The starting design is a 63-residue minibinder modelled against a GYD domain-containing protein from Chloroflexota.

Target: MKHMAILTHGPETCAAAIAEIGDKANSALAQLEVGSEKNGVTIEGFWVDPPGHQFYLLADAPNAHAVSQLTVELQLFHWNTVDIHAVITVEEARSLIAH

Starting binder: MKEYYFITESKSGKYHFLGTLTLDDDNKEIKEVSLPILGYPTPEAEKAKAEALAEVLEFLRSN

Predicted structure:
């Protein structure tokens, strides 16, 4: 099942401003593939928005807990608020509309 | 009303959207489709959103 995780941090905990947080962000990017395999998660996309202080993770996972655990193991959870949505495709959305 | 989250992208693939589809209780009528921009709302992103929304609306209404 696809999930979109939106990770938000403040300017005071930003990778661009704090070297330790920057190291954790770079480590997370380097570990995406290994961390996903360990948690039974397939990463379909990972995007950063530096001006918005946000990350976006599109993942196929058994449930939102698996996605949340991935954010913990990537060391993203402790400096970001994590908001996880189960999502469907546009094709699946159209199939929900009764005739 | 029933609300569903869906994922879609711009035609170029550069922008991704977390959309919402709101249907009536019988899933017969589209009450709302929303495509908020993820990230900073540049003029380029706003144009990509408008094009994606039009394309999604056309697709959802087609059978």
């Amino acid at each position: 099942m696809k999930h979109m995780a939106i990770l938000t941090h403040g300017p005071e905990t930003c990778a661009a401003a704090i070297a330790e947080i920057g190291d954790k962000a770079n480590s997370a990017l380097a570990q995406l593939e290994v961390g996903s395999e360990k948690n039974g998660v397939t990463i379909e996309g990972f995007w950063v928005d530096p001006p918005g202080h946000q990350f976006y993770l599109l993942a196929d996972a058994p449930n939102a807990h698996a996605v949340s655990q991935l954010t913990v193991e990537l060391q993203l959870f402790h400096w970001n608020t994590v908001d996880i949505h189960a999502v469907i495709t546009v094709e699946e959305a159209r199939s929900l509309i009764a005739h | 009303m029933k609300e569903y989250y869906f994922i879609t992208e711009s035609k170029s693939g550069k922008y991704h959207f977390l959309g919402t589809l709101t249907l009536d209780d019988d899933n017969k009528e589209i009450k709302e489709v929303s495509l908020p921009i993820l990230g900073y709302p540049t003029p380029e992103a706003e144009k990509a959103k408008a094009e994606a929304l039009a394309e999604v609306l056309e697709f959802l209404r087609s059978n």

The binder's first strand pairs with the target's backbone at I88. Its second strand reaches target M4, W47 and A93, while its helix lies against target V90, E91, R94 and I97. All structures and outcomes here come from computation, not from the bench.

Each mutant is compared with the baseline, the best design so far, and its mutations are kept only if it does better. Residues belong to the binder unless marked as the target's.

## I7L and H16S

Strand residue I7 packs against target L58 and V87 and pairs with target I88, while H16 rests on target W47. Is the predicted effect of I7L with H16S enhancing, neutral or detrimental?

Enhancing, and this mutant becomes the baseline. L7 keeps the backbone bond but loses the packing, and S16 still meets target W47. Nearby, F6 gains target A93 and L18 trades target H85 for I6. The contacts offer no clear explanation, and neither mutation can take sole credit.

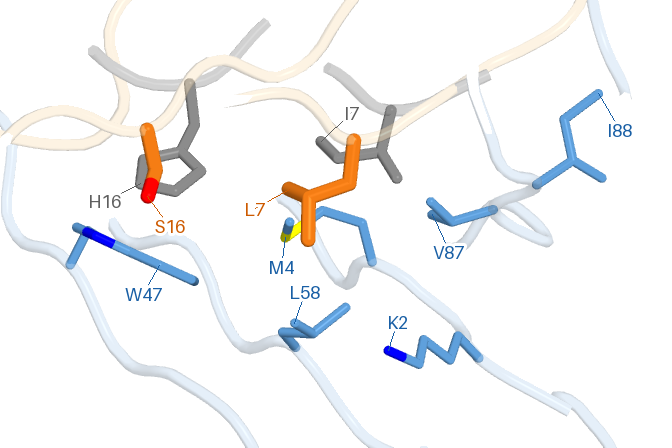
I7L and H16S near target W47, L58, V87 and I88, with old side chains gray, new ones orange and target residues blue. Only one of the repeated predictions is pictured each time, with dashes for its possible hydrogen bonds; the text follows the consensus of the predictions, so the two can differ.

## F6W

F6, in the first strand, sits against target I88, V90 and A93. Is F6W likely to hurt the interaction?

Yes, it is predicted to hurt badly. No reliable binding arrangement emerges, perhaps because tryptophan's double ring is too large for this hydrophobic patch.

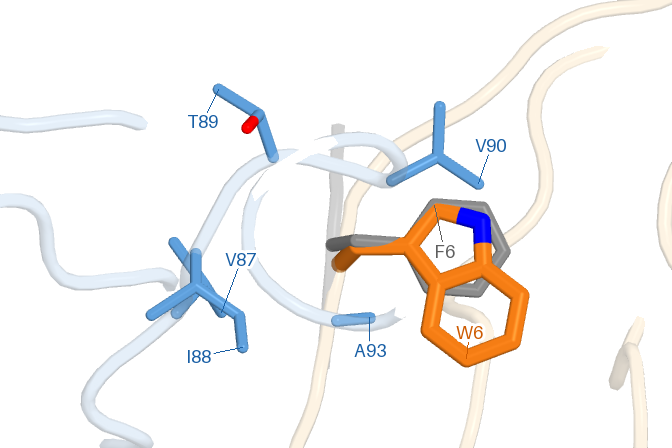
F6W beside target I88, V90 and A93.

## L21V

L21, in the second strand, contacts target A93 and I97. Assume L21V is introduced: is binding predicted to drop?

Yes, sharply. V21 only grazes target A93, and F6 and L23 lose contact with target A93 and L96 respectively, although N63 gains backbone bonds. Valine is probably too small to fill out this hydrophobic cluster.

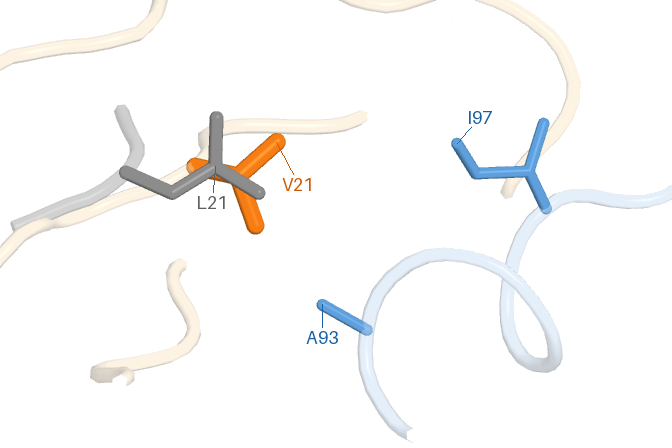
L21V beside target A93 and I97.

## K28P

Loop residue K28 brushes target I97 and A98. Is K28P expected to gain affinity?

No, predicted affinity is about unchanged. P28 packs against target A98 and bonds to its backbone, but N27 loses its bonds to target L96 and A98, and L7 its bond to target I88. The gains and losses may cancel.

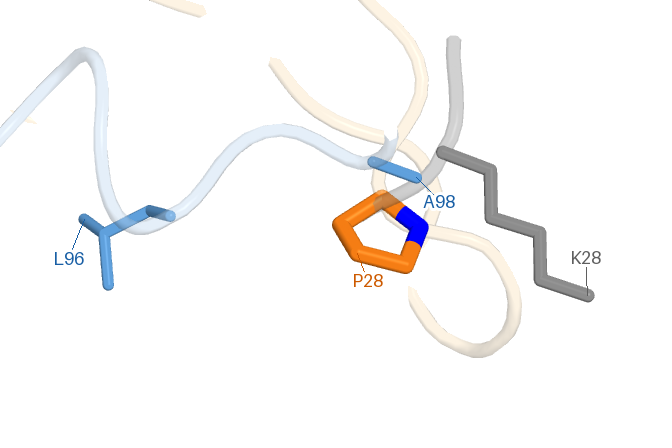
K28P beside target L96 and A98.

## I30F

Loop residue I30 leans on target I97. Would I30F tighten or loosen the modelled grip?

Neither, most likely. F30 makes only slight contact with target I97, which L21 and L23 also release, while N63 gains a hydrogen bond to target H99. This spot seems to tolerate a ring without rewarding it.

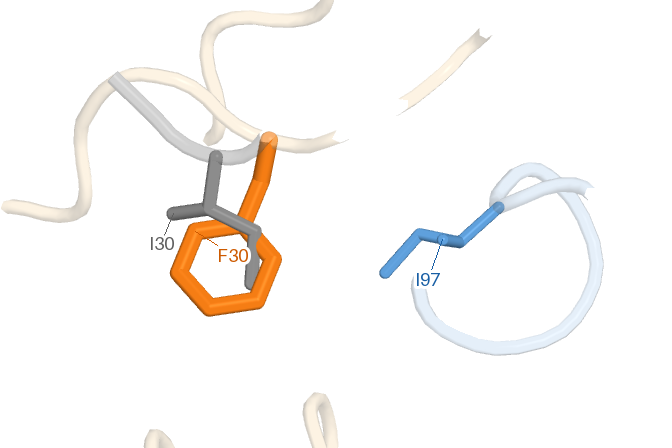
I30F beside target I97.

## G39L

Loop residue G39 skims target W47, V48 and D49. How does the prediction class G39L: enhancing, neutral or detrimental?

Strongly detrimental. L39 packs against target M4, W47 and Y56, but S16 loses target W47, L38 loses target M4, and Y40 loses target P50. The added side chain seems to displace its neighbors, and the loop may also need glycine's flexibility.

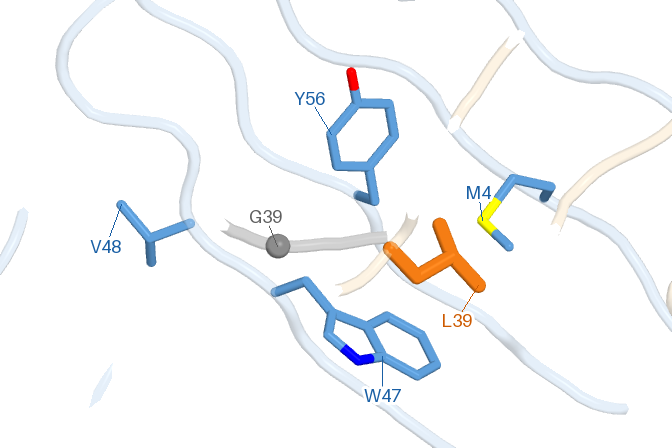
G39L among target M4, W47, V48 and Y56.

## Y5P and L23Q

Strand residue Y5 packs against and hydrogen-bonds to target H85, and pairs with the backbone of target I88. L23 covers target L96 and I97. Are Y5P and L23Q together likely to harm binding?

Yes, severe harm is predicted, with no dependable placement of the binder. Proline lacks the backbone NH used in strand pairing, and glutamine puts a polar group on a greasy surface. Either could be responsible.

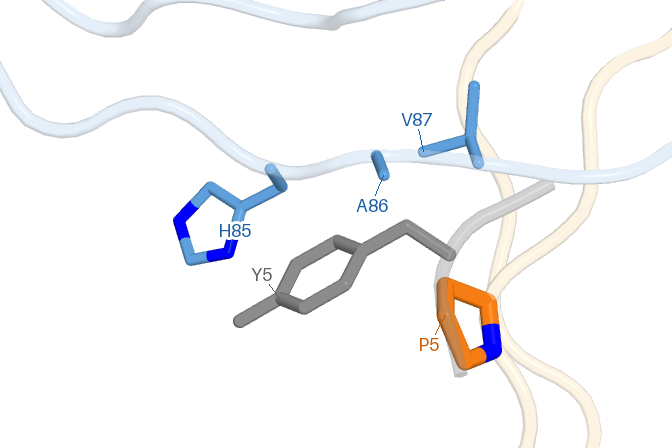
Y5P beside target H85, A86 and V87.

## N27E and L38K

In the loops, N27 bonds to the backbone of target L96 and A98, and L38 lies against target M4, W47 and Y56. Suppose N27E and L38K are made: does predicted binding fall?

Yes, steeply, and the model cannot place the binder with confidence. Glutamate cannot donate a side-chain hydrogen bond as asparagine does, and lysine brings charge to a hydrophobic patch. Their effects cannot be separated here.

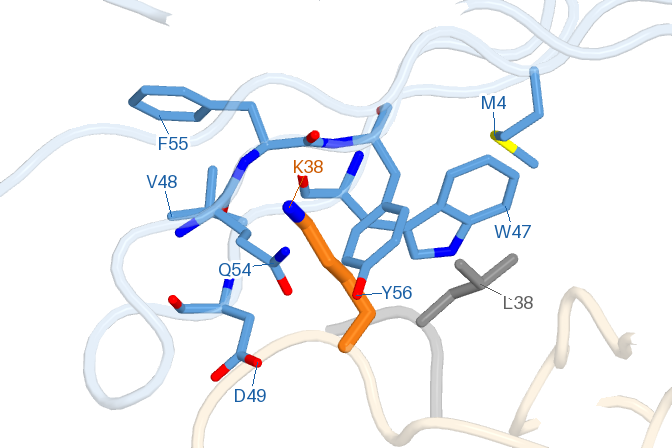
L38K, overlaid on the baseline's pose, near target M4, W47 and Y56.

## L7D and N27D

L7 pairs with the backbone of target I88, and N27 bonds to that of target L96 and A98. Do L7D and N27D raise predicted affinity?

No, they greatly reduce it, leaving no trustworthy complex. Aspartate favors strands poorly and would sit near nonpolar target L58 and V87. At position 27 it removes the amide donor, as glutamate does. Either change might account for the loss.

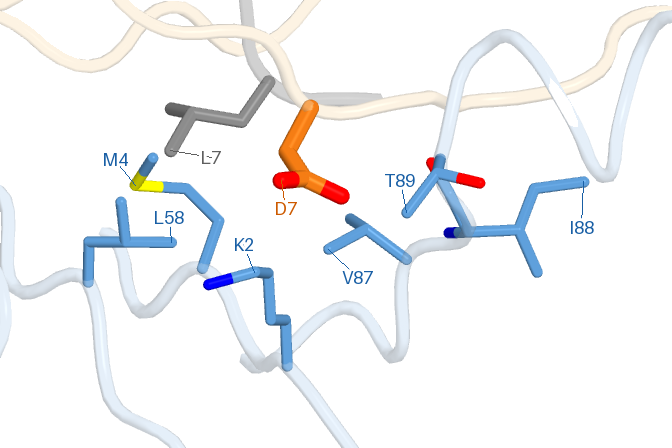
L7D near target L58, V87 and I88.

## L21I and P41R

L21 contacts target A93 and I97, and loop residue P41 rests on target P51. Would L21I with P41R strengthen or weaken the predicted hold?

Probably neither. I21 touches its partners only lightly and F6 loses target A93, while R41 forms a salt bridge with target D49. Isoleucine, being larger, may fill the space better than valine, or the salt bridge may offset a loss.

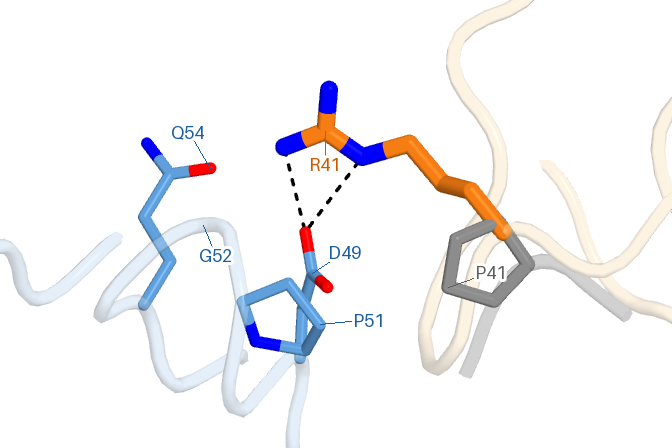
P41R near target D49 and P51.

## L38F and F59W

L38 lies against target M4, W47 and Y56, and helix residue F59 against target V90, E91 and R94. Is L38F with F59W computed to be enhancing, neutral or detrimental?

Detrimental, by a wide margin. W59 keeps its partners and adds a backbone bond to target R94, but F38 loses target M4, S16 loses target W47, and L21 loses target I97. Either larger side chain could be crowding the interface.

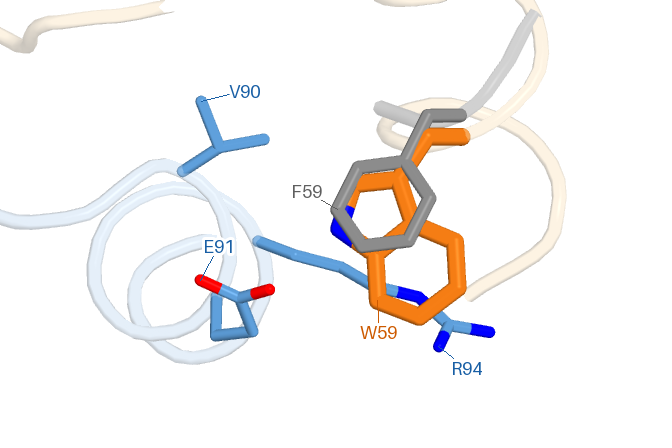
F59W beside target V90, E91 and R94.

## L38F and N63R

L38 has the same partners, and the terminal N63 just reaches target H99. Should we expect L38F with N63R to hurt binding?

Yes, the prediction is much poorer. F38 keeps leucine's partners and R63 packs against target H99, yet S16 and L21 again lose target W47 and I97, and F6 loses target A93. The repeated pattern casts suspicion on L38F, though it is never tested alone.

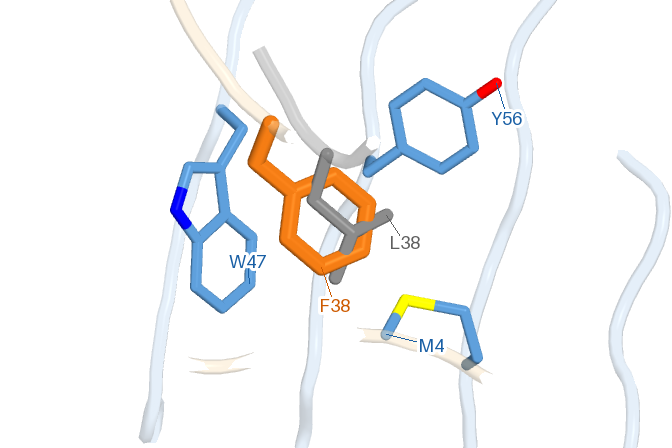
L38F among target M4, W47 and Y56.

## F6M

F6 occupies the patch formed by target I88, V90 and A93. With F6M in place, is binding predicted to decline?

Yes, drastically, and no convincing complex forms in the model. Methionine is hydrophobic but slender and flexible. Taken with F6W, this suggests that the patch needs phenylalanine's particular size and shape.

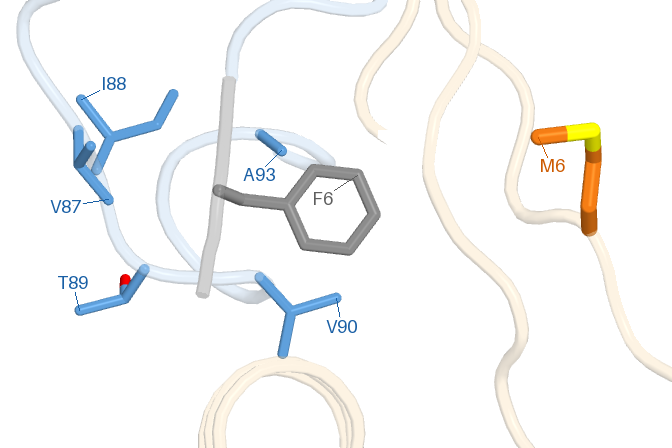
F6M, overlaid on the baseline's pose, near target I88, V90 and A93.

## Y5H and F59K

Y5 engages target H85 and the backbone of target I88, while F59 covers target V90, E91 and R94. Is Y5H with F59K a predicted gain in affinity?

No, it is a large loss, and the binder's position becomes uncertain. Histidine shortens the reach of position 5, while lysine removes a ring and sets positive charge near target R94. Either or both may matter.

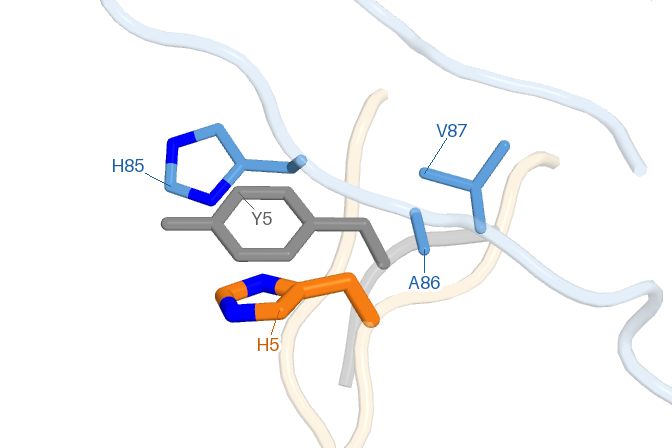
Y5H beside target H85, A86 and V87.

## L60I

Helix residue L60 nestles against target A93, R94 and I97. Would L60I tighten or loosen the computed grip?

Loosen it considerably. I60 retains only target R94, and L21 loses target I97. Isoleucine branches next to the backbone, which suits a helix less well and probably keeps it from reaching where leucine does.

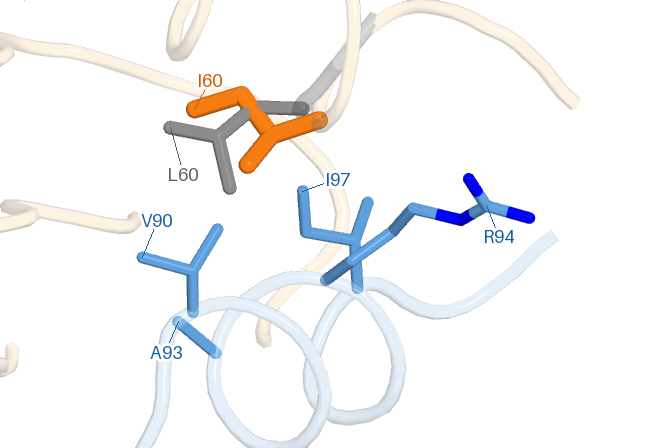
L60I near target A93, R94 and I97.

## I37K

I37, in the third strand, makes glancing contact with target Y56. Is the predicted effect of I37K enhancing, neutral or detrimental?

Markedly detrimental. K37 has no lasting contact with the target, and S16, L21 and L38 lose target W47, I97 and M4 respectively. Such scattered losses suggest that isoleucine supports the binder's own fold.

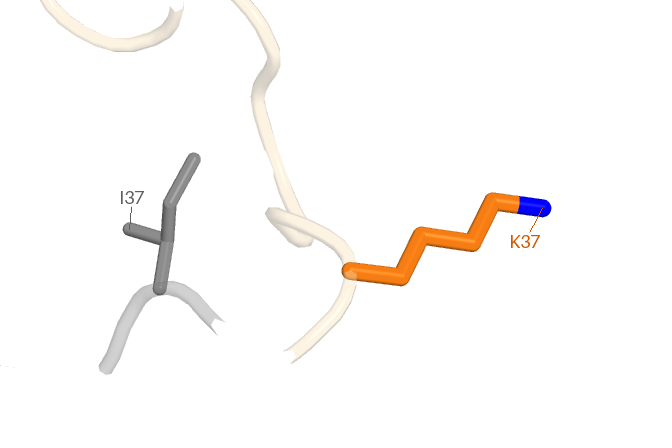
I37K, with the baseline binder overlaid on the mutant's pose and no target residue near enough to draw.

## P36I

P36, also in the third strand, makes no consistent contact with the target. Is P36I likely to hurt the interaction?

No, it is predicted to help, and this mutant becomes the baseline. I36 packs against target Y56, and N63 gains contact with target R94. Isoleucine probably both supplies a hydrophobic partner for the ring and makes a more regular strand than proline.

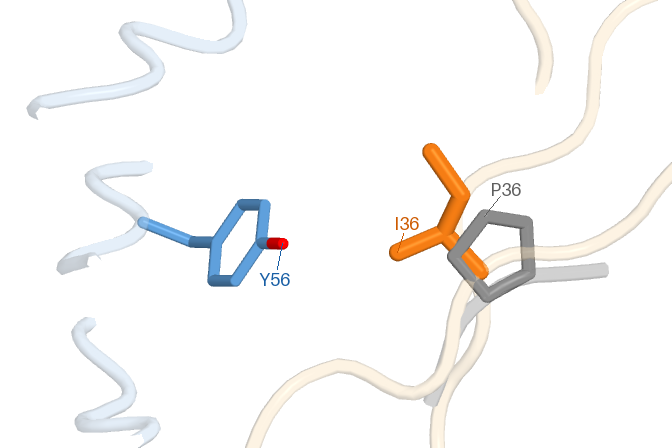
P36I beside target Y56.

## What the target wants

The best design overall carries I7L, H16S and P36I. Its interface is modelled with confidence, and it is predicted to bind far better than the start.

Final binder: MKEYYFLTESKSGKYSFLGTLTLDDDNKEIKEVSLIILGYPTPEAEKAKAEALAEVLEFLRSN

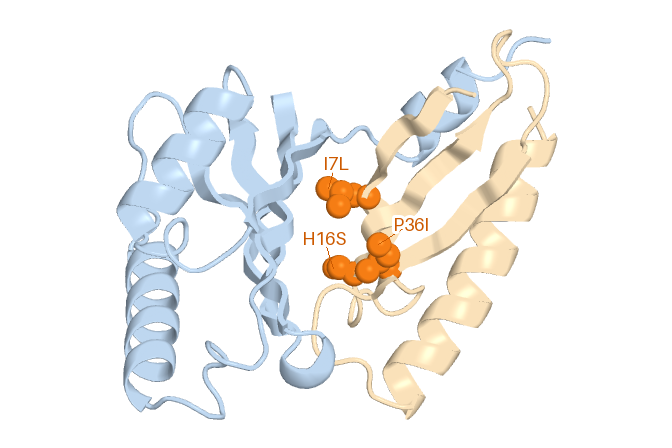
The final complex, with the target pale blue, the binder pale orange and the side chains changed from the start as orange spheres.

The predictions favor a first strand that pairs with target I88, with tyrosine at position 5 against target H85 and phenylalanine at 6 against target I88, V90 and A93. Leucine suits position 7, and in the final model it packs against target L58 and V87.

Along the target's helix and the loop after it, they favor closely fitted nonpolar side chains: L21, L23, F59 and especially L60. N27 and N63 add hydrogen bonds to the target's backbone. Around target M4, W47 and Y56, they favor a small serine at 16, aliphatic side chains at 18 and 36 through 38, and glycine at 39.

The clearest things to avoid are reshaping F6 or L60, shrinking L21, adding bulk at G39 and putting lysine at 37. Proline in the pairing strand, acids at 27, a ring at 38, and polar or charged replacements for nonpolar contacts also look unfavorable, though only from paired mutations. Extra contacts alone do not ensure better predicted binding, since they can come at the expense of neighboring ones.